# Refining a minibinder against a BclA C-terminal domain

An exposed stretch of β-sheet offers a binder little to grip. Backbone groups need precisely aligned hydrogen-bond partners, while protruding greasy side chains need cover. This was the problem posed by a site on the BclA C-terminal domain-containing protein of Cohnella sp. CIP 111063.

Target sequence: MALVTGASYNQDPGVGRGYFSSFEPLGTNGTVQINNSNVPVRLVITRYGGLPPFEVDIPGNSTFAVSINHIQTIGVLNIGGLIASGSVNLFIPE

Starting 65-residue binder: DPFEKPPKSKEDAIEQAKEFIKEYYPDKDINDVKDIDKNRVIIGGLEFLLDDNFRPRGIMIIPSQ

Predicted starting complex, target first:
């Protein structure tokens, strides 16, 4: 049973915000997708089990997706100089 | 674990989610409940993702409207 959810983001320059937190003891496995408007953002996914965070800088006007296990949190940081907007989506295949 | 005890029903999970919100997100309206489907409920702009036994899988922050 697949579960699809997501949130829109709208963030001033330099603002980071968390959008998802897992309650599962070993984290959530799934696909994270960003649809990013004209301002670059950094996707930050923290992970359980001593794994390093997954981080990627996503250019403006870009879509990015990654399938990743043991998700602890999903956050978006505006690394640009203008208001960043877009969507962050999570697909959980179970 | 955000729930004090395993939920016995979806209604029980909703009540435990409200207690979580009172503690960690006290500015959110716990009376604003949108029951989406078996695995999802939105309370005060916070979406709780539940497994088939109503145990919490995670929370998605939905911007307030």

All structures were computer models, and all outcomes were predictions from scoring them, not measurements.

Initially, the binder's fourth strand paired with the target's backbone between Tyr19 and Glu24, and several binder side chains surrounded target Phe23. Each step altered the best design so far. Substituted residues always belong to the binder, and their contact partners to the target.

## Step 1: Glu47Ile + Ile59Phe + Pro63Lys

Glu47 hydrogen-bonded to target Thr5, Ile59 lay against Ser21 and Phe23, and Pro63 grazed Ala7 and Ser8. The variant was inferior by the score. Phe59 kept its predecessor's contacts, but Ile47 could not supply the hydrogen bond, and packing elsewhere against Tyr19 and Phe20 disappeared. Either loss may have mattered.

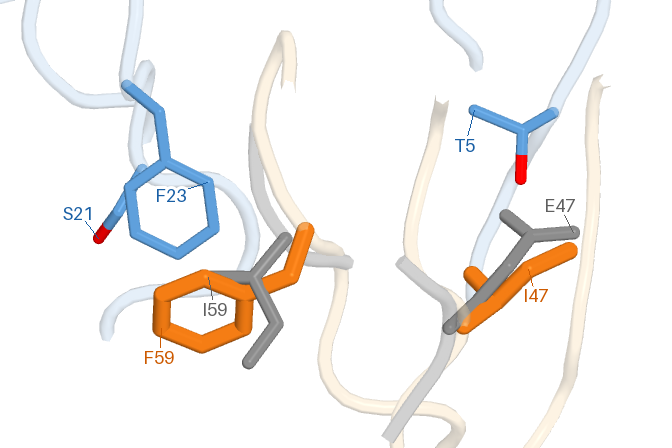
Ile59Phe and Glu47Ile by target Thr5, Ser21 and Phe23, with old side chains gray, new ones orange and target residues blue. In every panel, a dashed line is a polar contact in that particular model; the text counts only contacts that most of the models share.

## Step 2: Asn39Arg + Phe48Val

Asn39 brushed target Leu3, and Phe48 rested on Phe23. The score rated this pair inferior. No reliable binding arrangement emerged, perhaps because valine was too short to replace the ring.

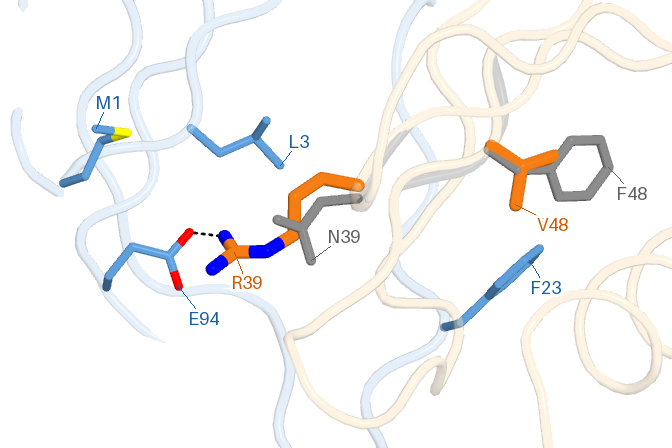
Asn39Arg and Phe48Val with target Met1, Leu3, Phe23 and Glu94.

## Step 3: Asp1Ser + Phe20Tyr

Asp1 had no lasting partner, while the binder's helical Phe20 touched target Phe23. This design was superior by the score, and both substitutions were kept. Tyr20 preserved the aromatic contact and Ser1 remained free, so the contacts did not explain the gain.

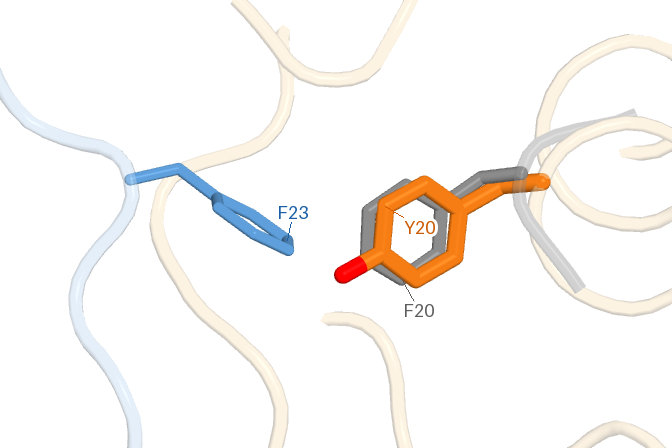
Phe20Tyr beside target Phe23.

## Step 4: Leu49Lys + Ile59Val

Leu49, on the third strand, covered target Leu3, Thr5 and Phe20; Ile59 touched Ser21 and Phe23. The result scored as far inferior. Its placement became uncertain, plausibly because lysine brought charge into a largely nonpolar patch, although valine was not tested separately.

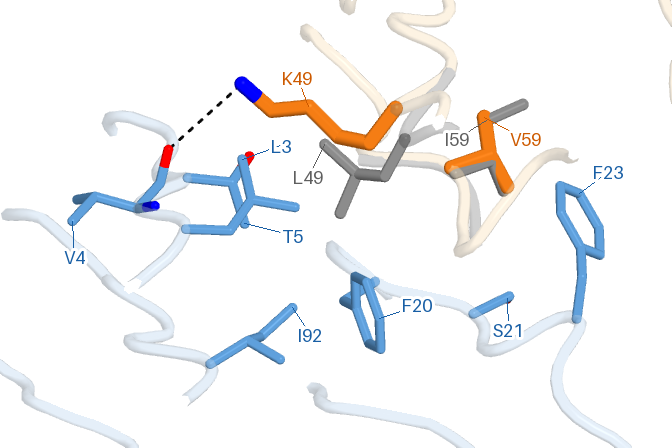
Ile59Val and Leu49Lys near target Leu3, Thr5, Phe20, Ser21 and Phe23.

## Step 5: Pro2Trp + Ile62Val

These loop residues contacted target Phe23 and Ala7, respectively. By the score, the variant was inferior. Trp2 still reached Phe23, now joined by binder Phe3, but Val62 only skimmed Gly6. Losing the Ala7 contact may have outweighed the added packing.

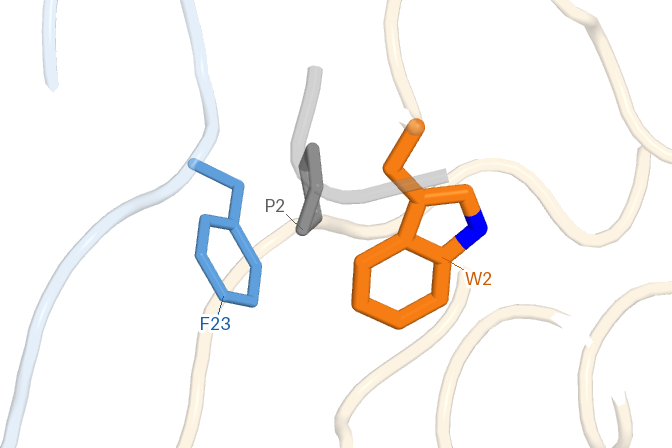
Pro2Trp beside target Phe23.

## Step 6: Arg40His + Glu47Gln

Arg40 leaned on target Leu3 and hydrogen-bonded to the Val4 backbone, while Glu47 bonded to Thr5. The score was essentially unchanged, and neither substitution was kept. Both hydrogen bonds survived, suggesting that neither required a charged side chain.

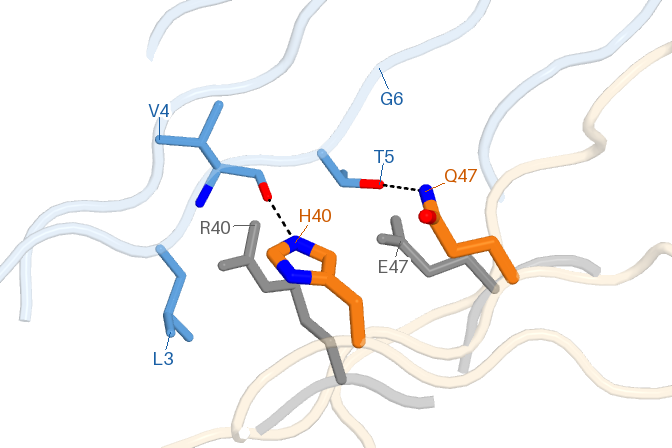
Arg40His and Glu47Gln along target Leu3, Val4, Thr5 and Gly6.

## Step 7: Pro2Phe + Leu49Arg + Arg57Glu

Pro2 touched target Phe23, Leu49 covered the patch around Thr5, and Arg57 formed a salt bridge with Glu24. The combination proved far inferior by the score. It had no dependable docking position. Glu57 probably repelled Glu24, and position 49 again carried a charge.

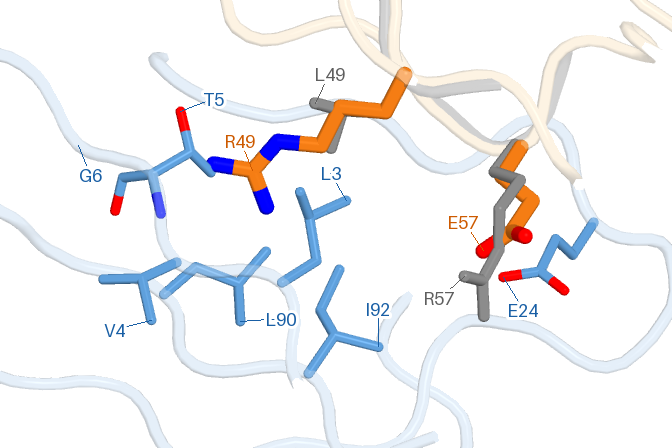
Arg57Glu and Leu49Arg, overlaid on the earlier design's pose, near target Leu3, Thr5 and Glu24.

## Step 8: Ile59Ala + Pro63Glu + Ser64Pro

Ile59 paired with target Ser21 through its backbone and rested against Ser21 and Phe23. Pro63 now touched Tyr19, and Ser64 had no steady partner. The score judged this design far superior, so all three were carried forward.

Ala59 retained the backbone bond and the Phe23 contact, Glu63 had no lasting contact, and Pro64 met Arg17. At Phe23, binder Phe3 took over from Pro2. A smaller residue may have eased strand pairing, or the relocated proline may have positioned the tail better; their contributions were not separated.

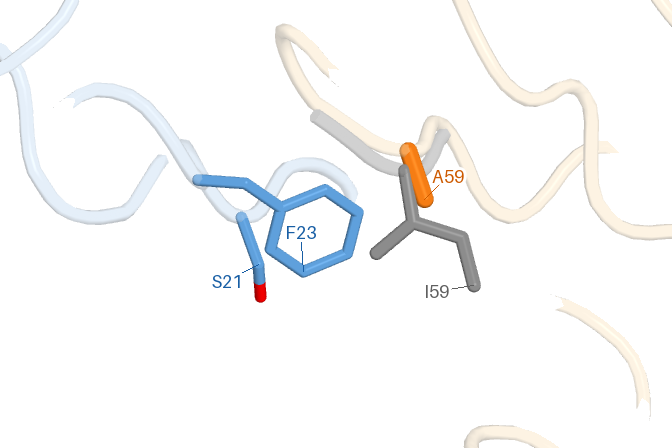
Ile59Ala beside target Ser21 and Phe23.

## Step 9: Glu4Asp + Lys28Arg + Asn39His + Leu50Met

Glu4 and Lys28 had no stable partners, Asn39 lay against target Met1, and Leu50 grazed it. The variant was superior by the score and became the best design so far. His39 reached both Met1 and Leu3, while Met50 brushed Leu3. Wider coverage of this greasy terminus possibly helped, though no substitution was isolated.

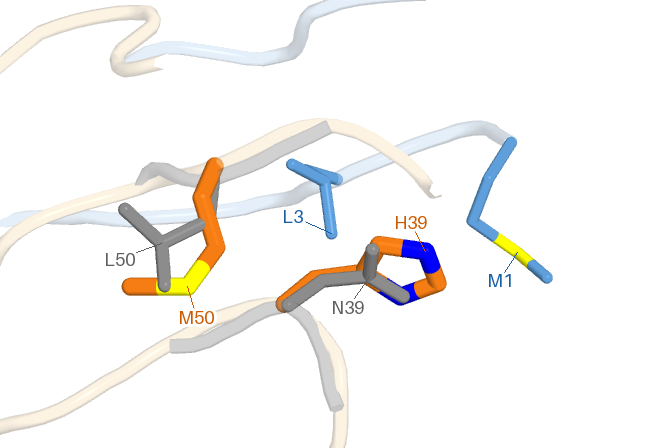
Asn39His and Leu50Met beside target Met1 and Leu3.

## Step 10: Phe3His + His39Phe + Met60Glu

Phe3 touched target Phe23, His39 covered Met1 and Leu3, and Met60 spanned Thr5, Gly6, Ala7, Tyr19 and Phe20. This set scored as far inferior. The model could not place it with confidence. Burying a carboxylate where methionine had fitted was a likely cost.

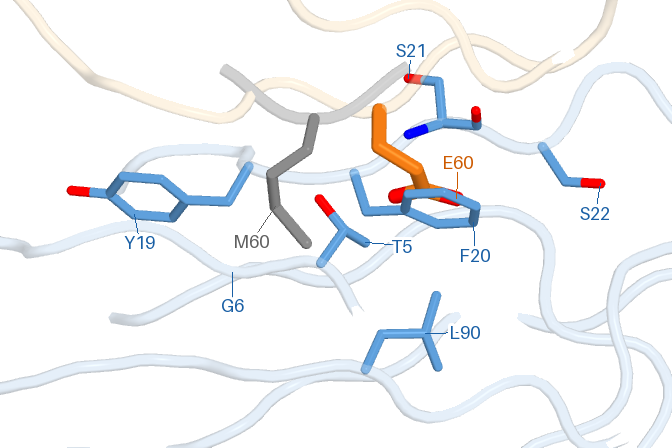
Met60Glu, overlaid on the earlier design's pose, among target Thr5, Gly6, Tyr19 and Phe20.

## Step 11: Tyr20Asn + Ala59Pro + Ile61Leu

Tyr20 and Ala59 touched target Phe23, and the backbones of Ala59 and Ile61 bonded to Ser21 and Tyr19. The outcome was far inferior by the score. No convincing complex formed. Proline lacks an amide hydrogen and probably disrupted strand pairing, while asparagine removed an aromatic ring.

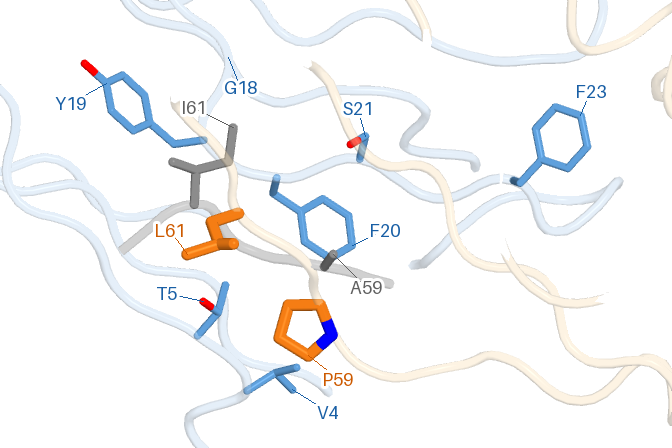
Ala59Pro and Ile61Leu opposite target Tyr19, Phe20, Ser21 and Phe23.

## Step 12: Phe3Leu + Tyr20Asp + Ala59Glu

All three original residues contacted target Phe23. The score placed the variant far below the best design so far. Glu59 kept that contact and the Ser21 backbone bond, but binder Leu3 and Asp20 lost their hold. Exchanging aromatic cover for nearby charges probably suited Phe23 poorly.

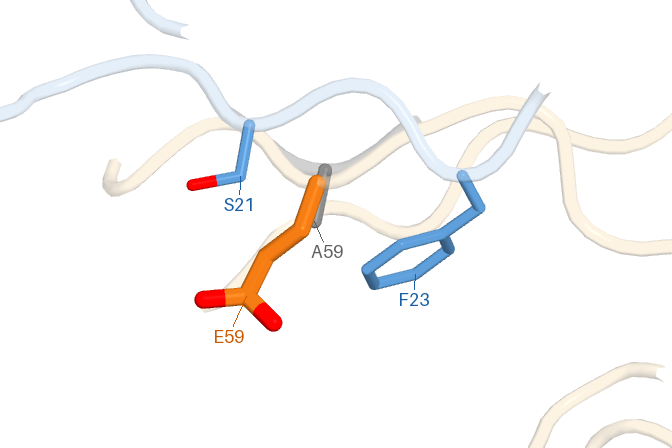
Ala59Glu beside target Ser21 and Phe23.

## Step 13: Phe48Arg + Ile61Leu + Pro64Glu

Phe48 rested on target Phe23, Ile61 paired with the Tyr19 backbone, and Pro64 by now lay against Tyr19. By the score, this design was far inferior. Its position was unresolved, perhaps because two nonpolar contacts gave way to charged groups.

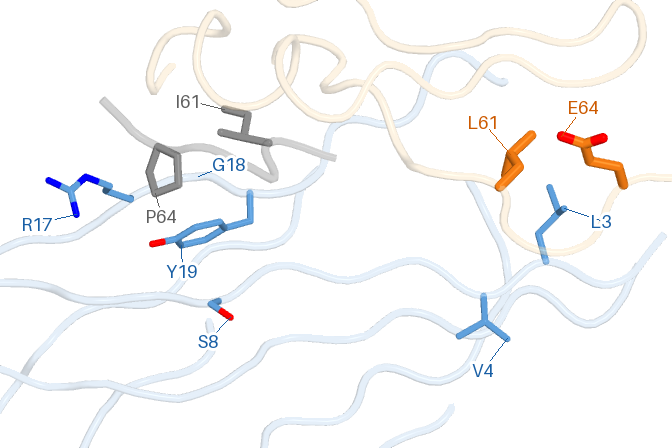
Ile61Leu and Pro64Glu, overlaid on the earlier design's pose, near target Arg17, Gly18 and Tyr19.

## Step 14: Ala59Trp + Met60Thr + Ile62Asn

Ala59 adjoined target Ser21 and Phe23, Met60 reached from Thr5 to Phe20, and Ile62 skimmed Gly6 and Ala7. The trio scored as far inferior. No trustworthy arrangement was found. Tryptophan may have crowded the paired strands, and threonine lacked methionine's reach.

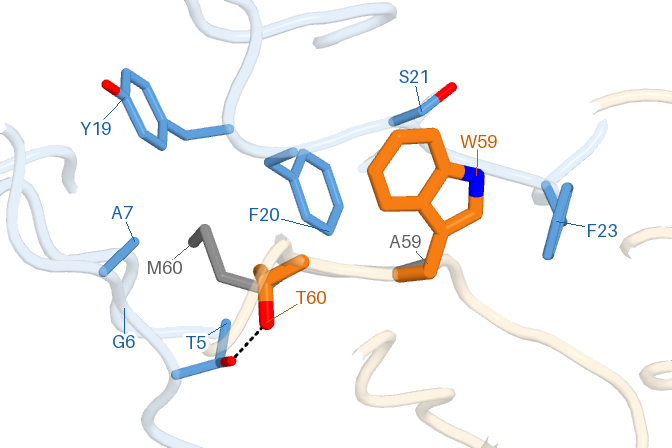
Met60Thr and Ala59Trp near target Thr5, Tyr19, Phe20, Ser21 and Phe23.

## Step 15: Phe48Val + Met60Tyr + Gln65Phe

Phe48 covered target Phe23, Met60 lay between Gly6 and Tyr19, and terminal Gln65 grazed Arg17. The score rated the result far inferior. Docking was again uncertain. Valine offered less cover, and a rigid tyrosine ring perhaps could not follow methionine's contour.

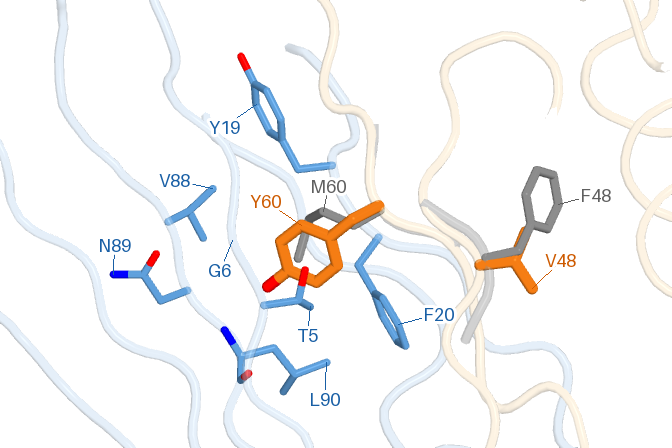
Met60Tyr and Phe48Val near target Thr5, Gly6, Tyr19 and Phe20.

## Step 16: Phe3Ile + Leu49Tyr

Phe3 touched target Phe23, while Leu49 now rested mainly on Thr5. This pair was far inferior by the score. Ile3 still met Phe23, but Tyr49 shifted to Leu3 and Ile92, suggesting that its ring did not fit the space beside Thr5.

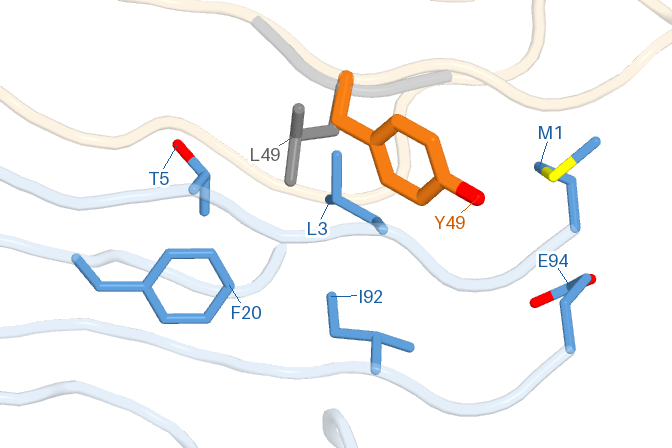
Leu49Tyr near target Leu3, Thr5, Phe20 and Ile92.

## Step 17: Phe48Leu + Pro56Ile

Both original residues bordered target Phe23. The variant scored as far inferior. Both replacements kept that contact, so the contacts alone did not explain the drop. Aromatic packing or proline's hold on the loop may have been lost.

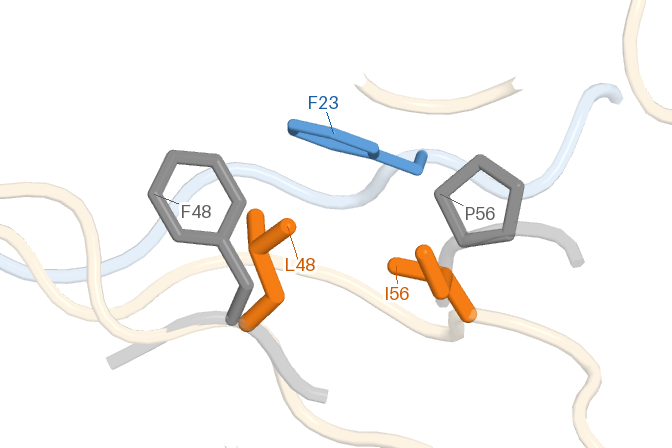
Pro56Ile and Phe48Leu beside target Phe23.

## The resulting design

The design from step 9 was the best overall, far superior to the start by the score and with a confidently predicted interface. It combined Asp1Ser + Glu4Asp + Phe20Tyr + Lys28Arg + Asn39His + Leu50Met + Ile59Ala + Pro63Glu + Ser64Pro.

Final sequence: SPFDKPPKSKEDAIEQAKEYIKEYYPDRDINDVKDIDKHRVIIGGLEFLMDDNFRPRGAMIIEPQ

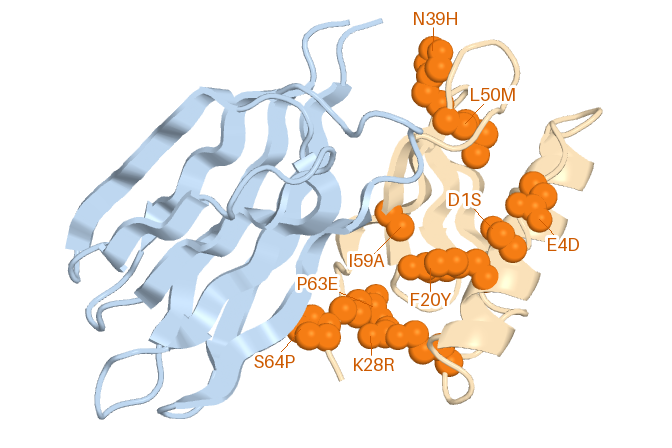
The final complex, with the target pale blue, the binder pale orange and side chains that differ from the start shown as orange spheres.

## What this target wants

The predictions favored a binder strand whose residues 57, 59 and 61 paired with the backbones of target Phe23, Ser21 and Tyr19. Along it, they favored a positive Arg57 facing Glu24, a small Ala59, and a flexible, nonpolar Met60, followed by Pro64 in the tail. Target Phe23 was best surrounded by binder rings: Phe3, Tyr20, Phe48 and Pro56. On the other flank, binder Leu49 suited Thr5, His39 covered Met1 and Leu3, and positions 40 and 47 supplied hydrogen bonds with or without charge.

The predictions disfavored charge or aromatic bulk at binder positions 49 and 60, proline or large side chains at 59, and removal of the rings around target Phe23. Because substitutions always came in groups, each single-position preference remained an inference.